Scientist: The target is a DUF5085 domain-containing protein from Staphylococcus.

Target sequence: MNQHGLSNMMYKNLVYKEYLDIPLDEMGDYLTDFLKLCAIRELEMKDIVIAKITQITLDQHINVTFYIPITNLHIPDEQVNFRSYLIIEEMLHGRIKNQNYEQEETQVIEDFNYFARENDFKIISPYYHIINYHENFNRVDIKTKIMEME

Starting minibinder: EEFVEVSLEELGFSEEESKEILEKAEKVLGEEPDLDEIVAFLKEQGGEPAAPDLSPEMLKDANEAVAVEFPDGTLFAFLEGEDNFKVYKAKPN

Here is the predicted structure of the unmutated complex.
Amino acid sequence: MNQHGLSNMMYKNLVYKEYLDIPLDEMGDYLTDFLKLCAIRELEMKDIVIAKITQITLDQHINVTFYIPITNLHIPDEQVNFRSYLIIEEMLHGRIKNQNYEQEETQVIEDFNYFARENDFKIISPYYHIINYHENFNRVDIKTKIMEME
Amino acid sequence: EEFVEVSLEELGFSEEESKEILEKAEKVLGEEPDLDEIVAFLKEQGGEPAAPDLSPEMLKDANEAVAVEFPDGTLFAFLEGEDNFKVYKAKPN
């Protein structure tokens, strides 16, 4: 009954890199850096990037982790790390489709918090941004995990 | 292929290696275990990163996982969730 509006994330065999304390408006440059690191290593990347954003400071800096599922195998090194799985079940799901990314993102997050409060759920994970990099970043899925309050 | 949940003490190291490893593992696995350090440590012990199929039950409450395979076919899987951490071991048939 309660599962019809919920979503899951499950990705296998990923590379990742964390970037700390970067300007939010430069996130695309850091993603480009990570994509170059993967390309040099001849990683067979799937067409999806998952960005986990864990902090936003008052001066608009973030910590972000980019994950990319791959079809070959990577032995982690100093710049590019590895995960066998990234899994999150029972997630709220929103989508950004237009040219006003920041406003749409804010609205999606507000909708998540409203839904959680109205239905006695707690948001218990960071916000994940799922980006199809064959498309313009204007079409991004945002997901976060919920748990029923006691 | 059959994974069984284990404790860190059951990783099968010698007594002297176990003490050093336990001290290092306690740093890694305290309240916020670092999966990258676990992979690096097991790689030094002869393991290689792997991406085996894990059951939905093993993945249930996990957010991230790493797996390492040893030359004898032994697999370890480390699963980290929001408030939990579990270790599984499988041996070849």
């Amino acid at each position: 009954m309660n599962q019809h509006g919920l979503s899951n994330m499950m990705y296998k065999n990923l590379v990742y890199k964390e970037y700390l304390d970067i300007p939010l408006d430069e996130m695309g440059d850091y993603l480009t850096d990570f994509l170059k690191l993967c390309a040099i290593r001849e990683l067979e990347m799937k067409d999806i990037v998952i960005a986990k954003i864990t902090q936003i400071t008052l001066d608009q800096h973030i910590n972000v982790t980019f994950y990319i599922p791959i079809t070959n195998l990577h032995i982690p090194d100093e710049q590019v790390n590895f995960r066998s799985y990234l899994i999150i079940e029972e997630m709220l799901h929103g989508r950004i489709k237009n040219q006003n990314y920041e406003q749409e993102e804010t609205q999606v997050i507000e909708d998540f918090n409203y839904f959680a409060r109205e239905n006695d759920f707690k948001i218990i994970s960071p916000y994940y941004h799922i980006i199809n990099y064959h498309e313009n970043f204007n079409r991004v899925d945002i997901k976060t995990k919920i748990m029923e309050m006691e | 292929e059959e994974f069984v949940e284990v404790s860190l003490e059951e990783l099968g190291f010698s007594e002297e290696e176990s003490k050093e490893i336990l001290e290092k593992a306690e740093k890694v696995l305290g309240e916020e275990p670092d999966l990258d350090e676990i992979v690096a440590f097991l790689k030094e012990q002869g393991g290689e990163p792997a991406a085996p199929d894990l059951s939905p039950e093993m993945l249930k409450d996990a957010n991230e996982a790493v797996a390492v395979e040893f030359p004898d076919g032994t697999l370890f899987a480390f699963l980290e969730g929001e408030d939990n951490f579990k270790v599984y071991k499988a041996k070849p048939n």

All structures and binding outcomes here are computed predictions, not assay measurements.

The first round tries D53E, in a binder loop. What happens?

Colleague: Predicted affinity is about unchanged. Asp53 forms a salt bridge with the target's Lys12, and the longer glutamate does the same, so either acid seems to serve. Asp53 stays.

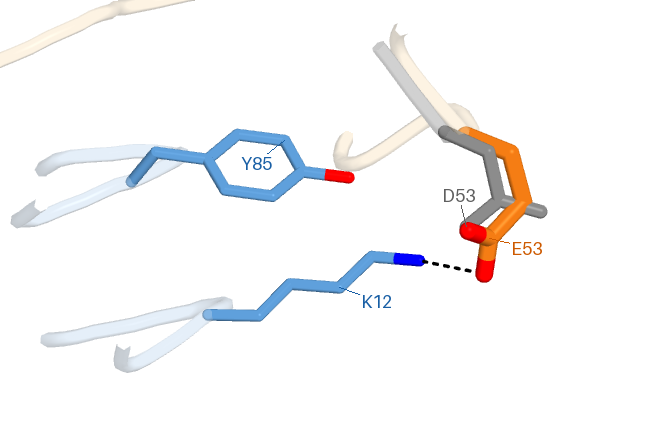
D53E beside target Lys12 and Tyr85, with the old side chain gray, the new one orange and target residues blue. These views use one predicted model apiece and draw its polar contacts as dashes; the text counts only contacts that most of the models share.

Scientist: And P49W together with D53E?

Colleague: That scores far below the start. Pro49 nestles against the target's Ile75, Pro76 and Phe82, whereas the variant cannot be placed reliably. Since D53E alone is neutral, tryptophan is the likely cause, perhaps too bulky for this hydrophobic patch.

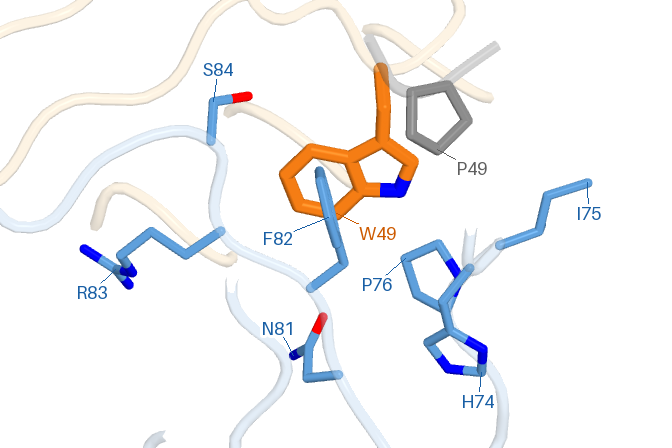
P49W with target residues including Ile75, Pro76 and Phe82.

Scientist: What about the loop mutations A51E and L59I?

Colleague: They rank far lower, with no dependable binding arrangement. Ala51 lies against the target's Lys12 and Asn13, hydrogen-bonding to Lys12 through its backbone, while Leu59 touches target Tyr85 and Ile87. A larger, charged residue or altered branching could spoil those fits, but the effects cannot be separated.

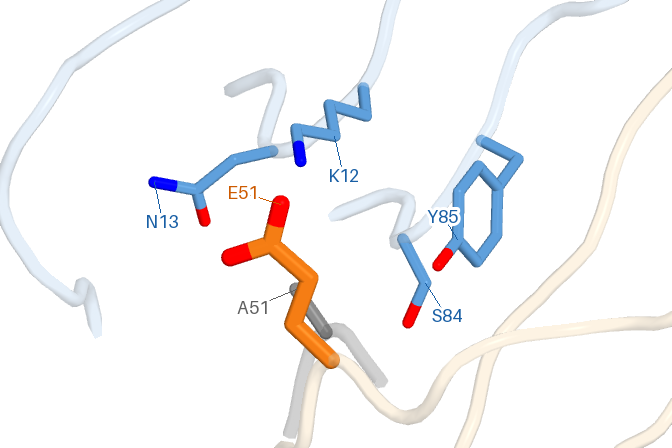
A51E near target Lys12, Asn13, Ser84 and Tyr85.

Scientist: How does E80L, in the binder's second strand, fare?

Colleague: It ranks higher and becomes the best design so far. Neither glutamate nor leucine makes lasting contact with the target. Elsewhere, binder Ala65 gains contact with target Tyr85, while binder Glu64 loses its links to target Lys52 and Tyr67. These shifts don't clearly explain the gain.

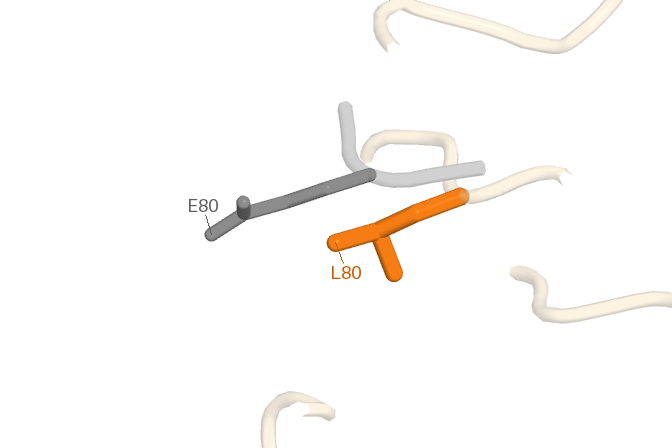
E80L, with no target residue close enough to draw.

Scientist: With Leu80 in place, what does N63I do in the first strand?

Colleague: It is expected to reduce affinity. Asn63 pairs backbone to backbone with the target's Ile87, and its side chain also hydrogen-bonds to that residue's backbone. Isoleucine keeps the pairing and touches target Ile88, but that apparently fails to make up for the lost polar bond.

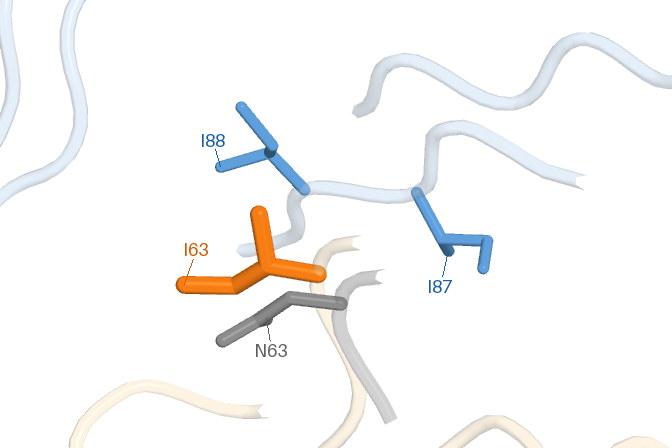
N63I beside target Ile87 and Ile88.

Scientist: Next comes K43A, in the second helix, with L54E in the loop.

Colleague: The pair is far inferior by the score, and its position on the target is uncertain. Lys43 rests on the target's Ile75 and hydrogen-bonds to the backbone of Pro76, while Leu54 leans on target Tyr85. Shortening one and charging the other plausibly removes nonpolar contact, though either could be responsible.

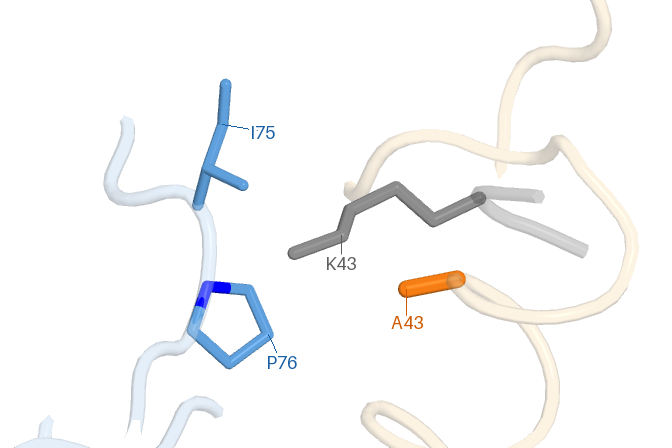
K43A, laid onto the earlier design's pose, near target Ile75 and Pro76.

Scientist: What happens with N63G?

Colleague: Predicted affinity is much lower. Backbone pairing with the target's Ile87 survives, but the side-chain hydrogen bond disappears, as it does with isoleucine. Binder Pro49 also loses touch with target Ile75, and binder Ala65 with target Tyr85. Glycine's flexibility may additionally loosen the strand.

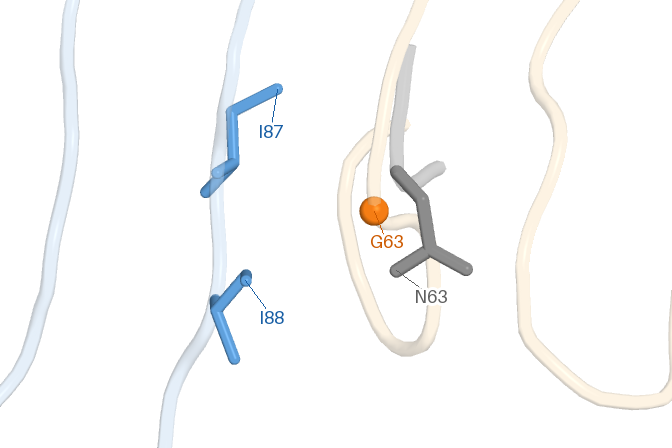
N63G next to target Ile87 and Ile88.

Scientist: And L35E, in the second helix?

Colleague: It scores far below the best design so far, and no trustworthy complex emerges. Leu35 lies against the target's Arg83. An acid might seem a natural partner, but binder Asp36 and Glu64 already form salt bridges with that arginine. Leucine probably supplies nonpolar contact that another charge cannot replace.

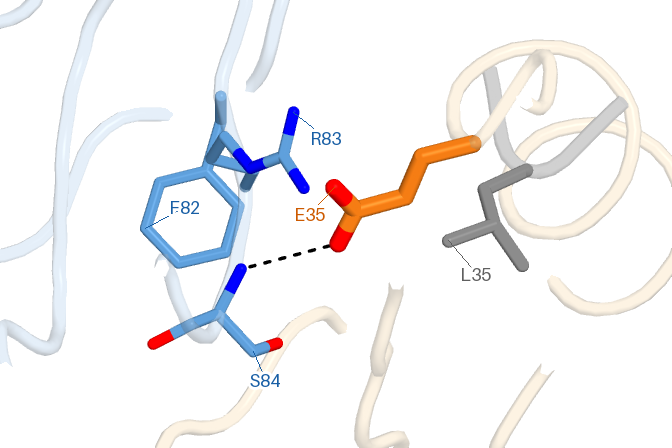
L35E with target Phe82, Arg83 and Ser84.

Scientist: Suppose V39K in that helix is combined with P49Y?

Colleague: The combination ranks far lower and cannot be positioned with confidence. Val39 only grazes the target's Pro76, beside the patch Pro49 occupies. Tyrosine may crowd that patch, as tryptophan seems to, although the added lysine could also be at fault.

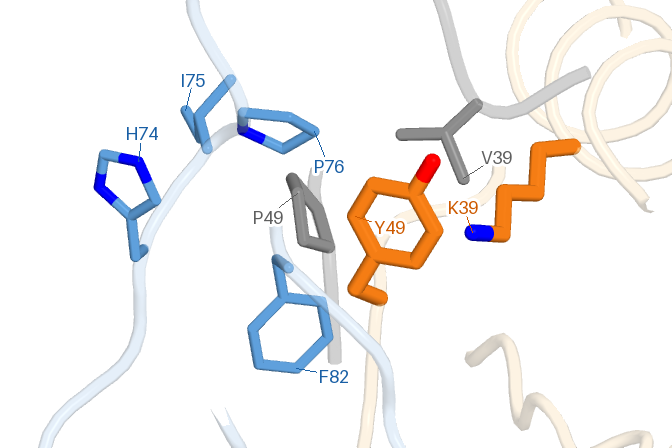
P49Y and V39K near target His74, Ile75, Pro76 and Phe82.

Scientist: How about L35M with L59V?

Colleague: These are expected to reduce affinity sharply, leaving the binding geometry unresolved. Both remain hydrophobic, so shape may matter. Methionine is more flexible than the leucine against target Arg83, and valine has less reach toward target Tyr85 and Ile87. Neither is tested alone.

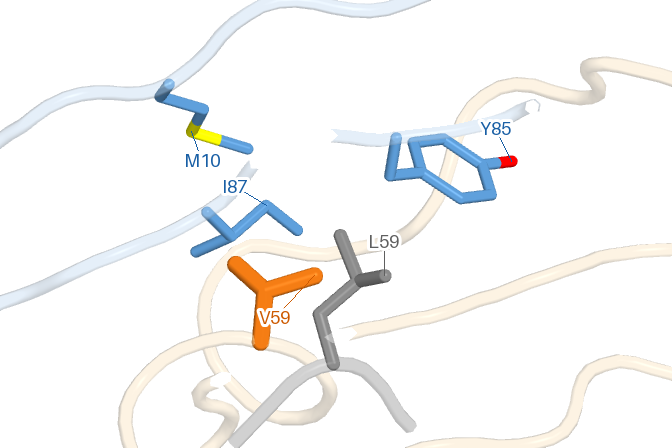
L59V near target Met10, Tyr85 and Ile87.

Scientist: What comes of K43M with A67I, in the first strand?

Colleague: The variant is superior by the score, and both mutations carry forward. Met43 gives up lysine's hydrogen bond and its contact with target Ile75, resting against Pro76 instead. Ile67 keeps alanine's backbone hydrogen bond to target Ser84 and adds side-chain contact with Ser84 and Tyr85. Fuller nonpolar packing may explain the gain, but the credit cannot be divided.

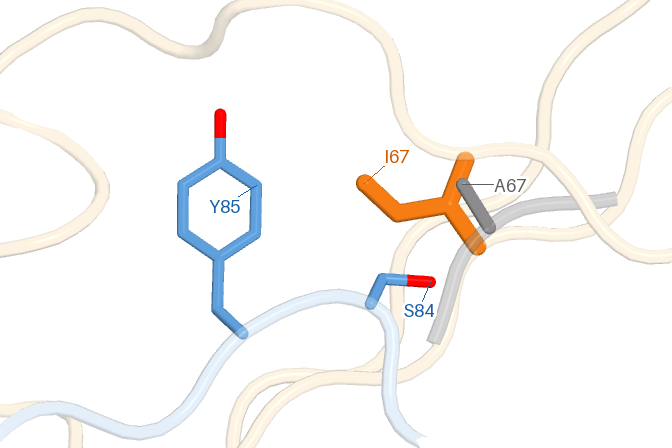
A67I beside target Ser84 and Tyr85.

Scientist: Building on that, what does F76V do in the binder's second strand?

Colleague: Predicted affinity is higher, making this the best design so far. Neither side chain steadily touches the target, though binder Glu82 now meets target Lys145. A smaller residue might let the binder settle differently, but the contacts don't establish a cause.

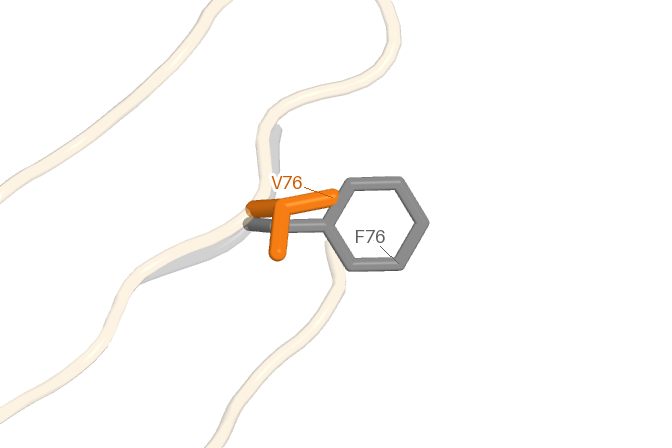
F76V, with no target residue near enough to show.

Scientist: What about D53A with A65F, in the first strand?

Colleague: They score far below it, without a reliable placement. D53A removes the charge that pairs with the target's Lys12. Ala65 bonds backbone to backbone with target Ser84 and Tyr85, so phenylalanine may be too large where the chains run so close. Either change could account for the drop.

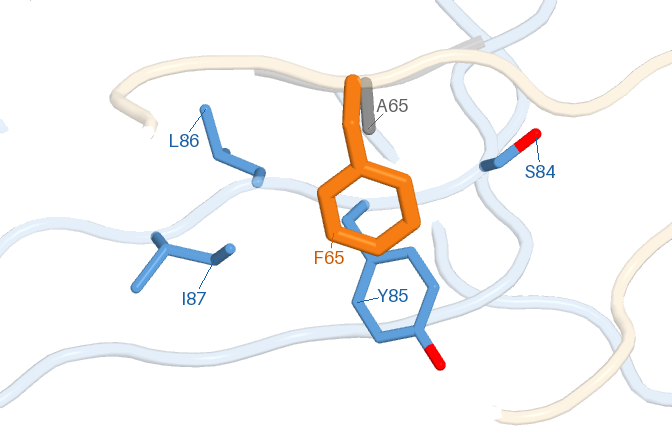
A65F, laid onto the earlier design's pose, with target Ser84, Tyr85, Leu86 and Ile87.

Scientist: And P52W in the loop, with V66Q in the first strand?

Colleague: That ranks much lower. Gln66 keeps valine's contact with the target's Arg83 and adds hydrogen bonds to Phe82 and Ser84. Trp52 retains proline's backbone bond to target Tyr85, but binder Ala51 loses its bond to target Lys12, and binder Glu82 trades target Lys145 for Ile124. A distorted loop may outweigh the new bonds, though glutamine could also carry a cost.

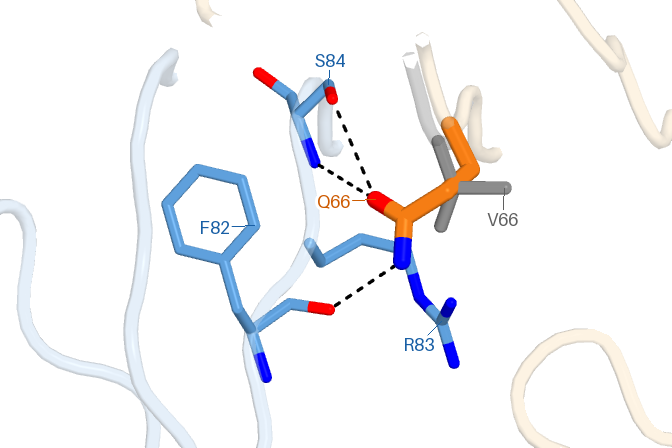
V66Q with target Phe82, Arg83 and Ser84.

Scientist: How do L59M and A65L fare together?

Colleague: By the score, they are far inferior. Both keep the old contacts, and Met59 also reaches the target's Met10. However, hydrogen bonds vanish between binder Asp36 and target Tyr16, and between binder Leu54 and target Tyr85, while binder Met43 shifts from target Pro76 to Ile75. The changed side chains may nudge the binder out of its seat.

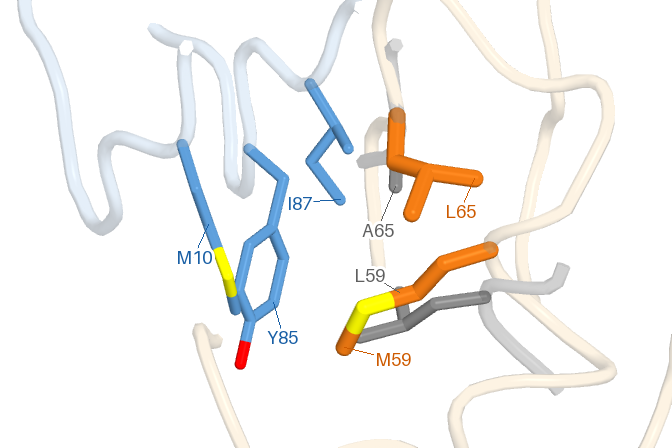
A65L and L59M near target Met10, Tyr85 and Ile87.

Scientist: What does P52F do alone?

Colleague: It is expected to reduce affinity greatly. Proline's backbone bond to the target's Tyr85 gives way to a glancing contact, and binder Ile67 loses touch with that tyrosine. As in the tryptophan variant, binder Ala51 no longer hydrogen-bonds to target Lys12, suggesting that proline's compact, rigid ring holds the loop in shape.

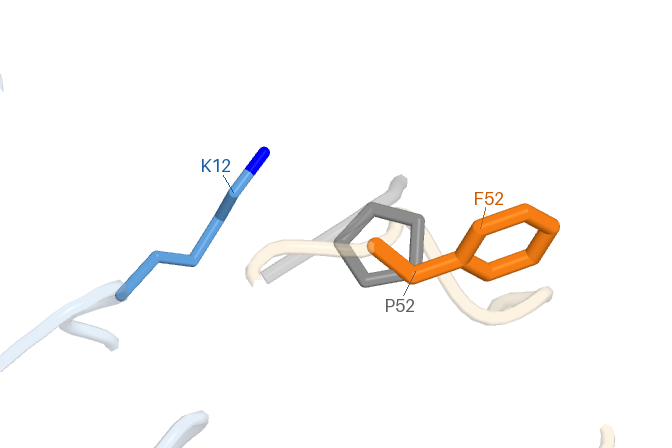
P52F with target Lys12.

Scientist: Which design is best overall?

Colleague: The one carrying K43M, A67I, F76V and E80L. It ranks far higher than the start, and its predicted interface is confident.

Final sequence: EEFVEVSLEELGFSEEESKEILEKAEKVLGEEPDLDEIVAFLMEQGGEPAAPDLSPEMLKDANEAVIVEFPDGTLVAFLLGEDNFKVYKAKPN

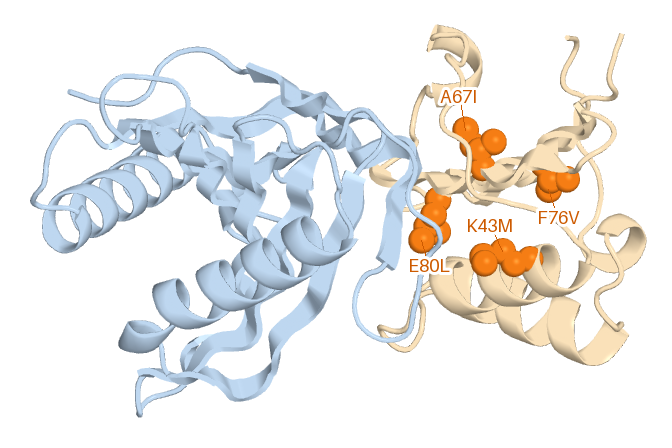
The final complex, with the target pale blue, the binder pale orange and side chains that differ from the start as orange spheres.

Scientist: So what does this target want from a binder?

Colleague: The predictions favor a binder strand paired with the target's Ser84, Tyr85 and Ile87, with polar Asn63, small Ala65 and hydrophobic Val66 and Ile67. Binder Leu54 and Leu59 add nonpolar contact at Tyr85, while Pro52 appears to shape the loop.

They also favor nonpolar Val39, Met43 and Pro49 on the target's Ile75, Pro76 and Phe82 patch. Target Arg83 is met by binder Leu35 and the acids Asp36 and Glu64, and target Lys12 by small Ala51 and an acid at position 53. Binder Val76 and Leu80 help without steady target contact.

The predictions disfavor aromatic replacements for binder Pro49 and Pro52, glutamate at 35, and losing Asn63's side-chain hydrogen bond. Enlarging Ala65 or replacing Leu59 also looks risky, though that evidence comes only from paired mutations.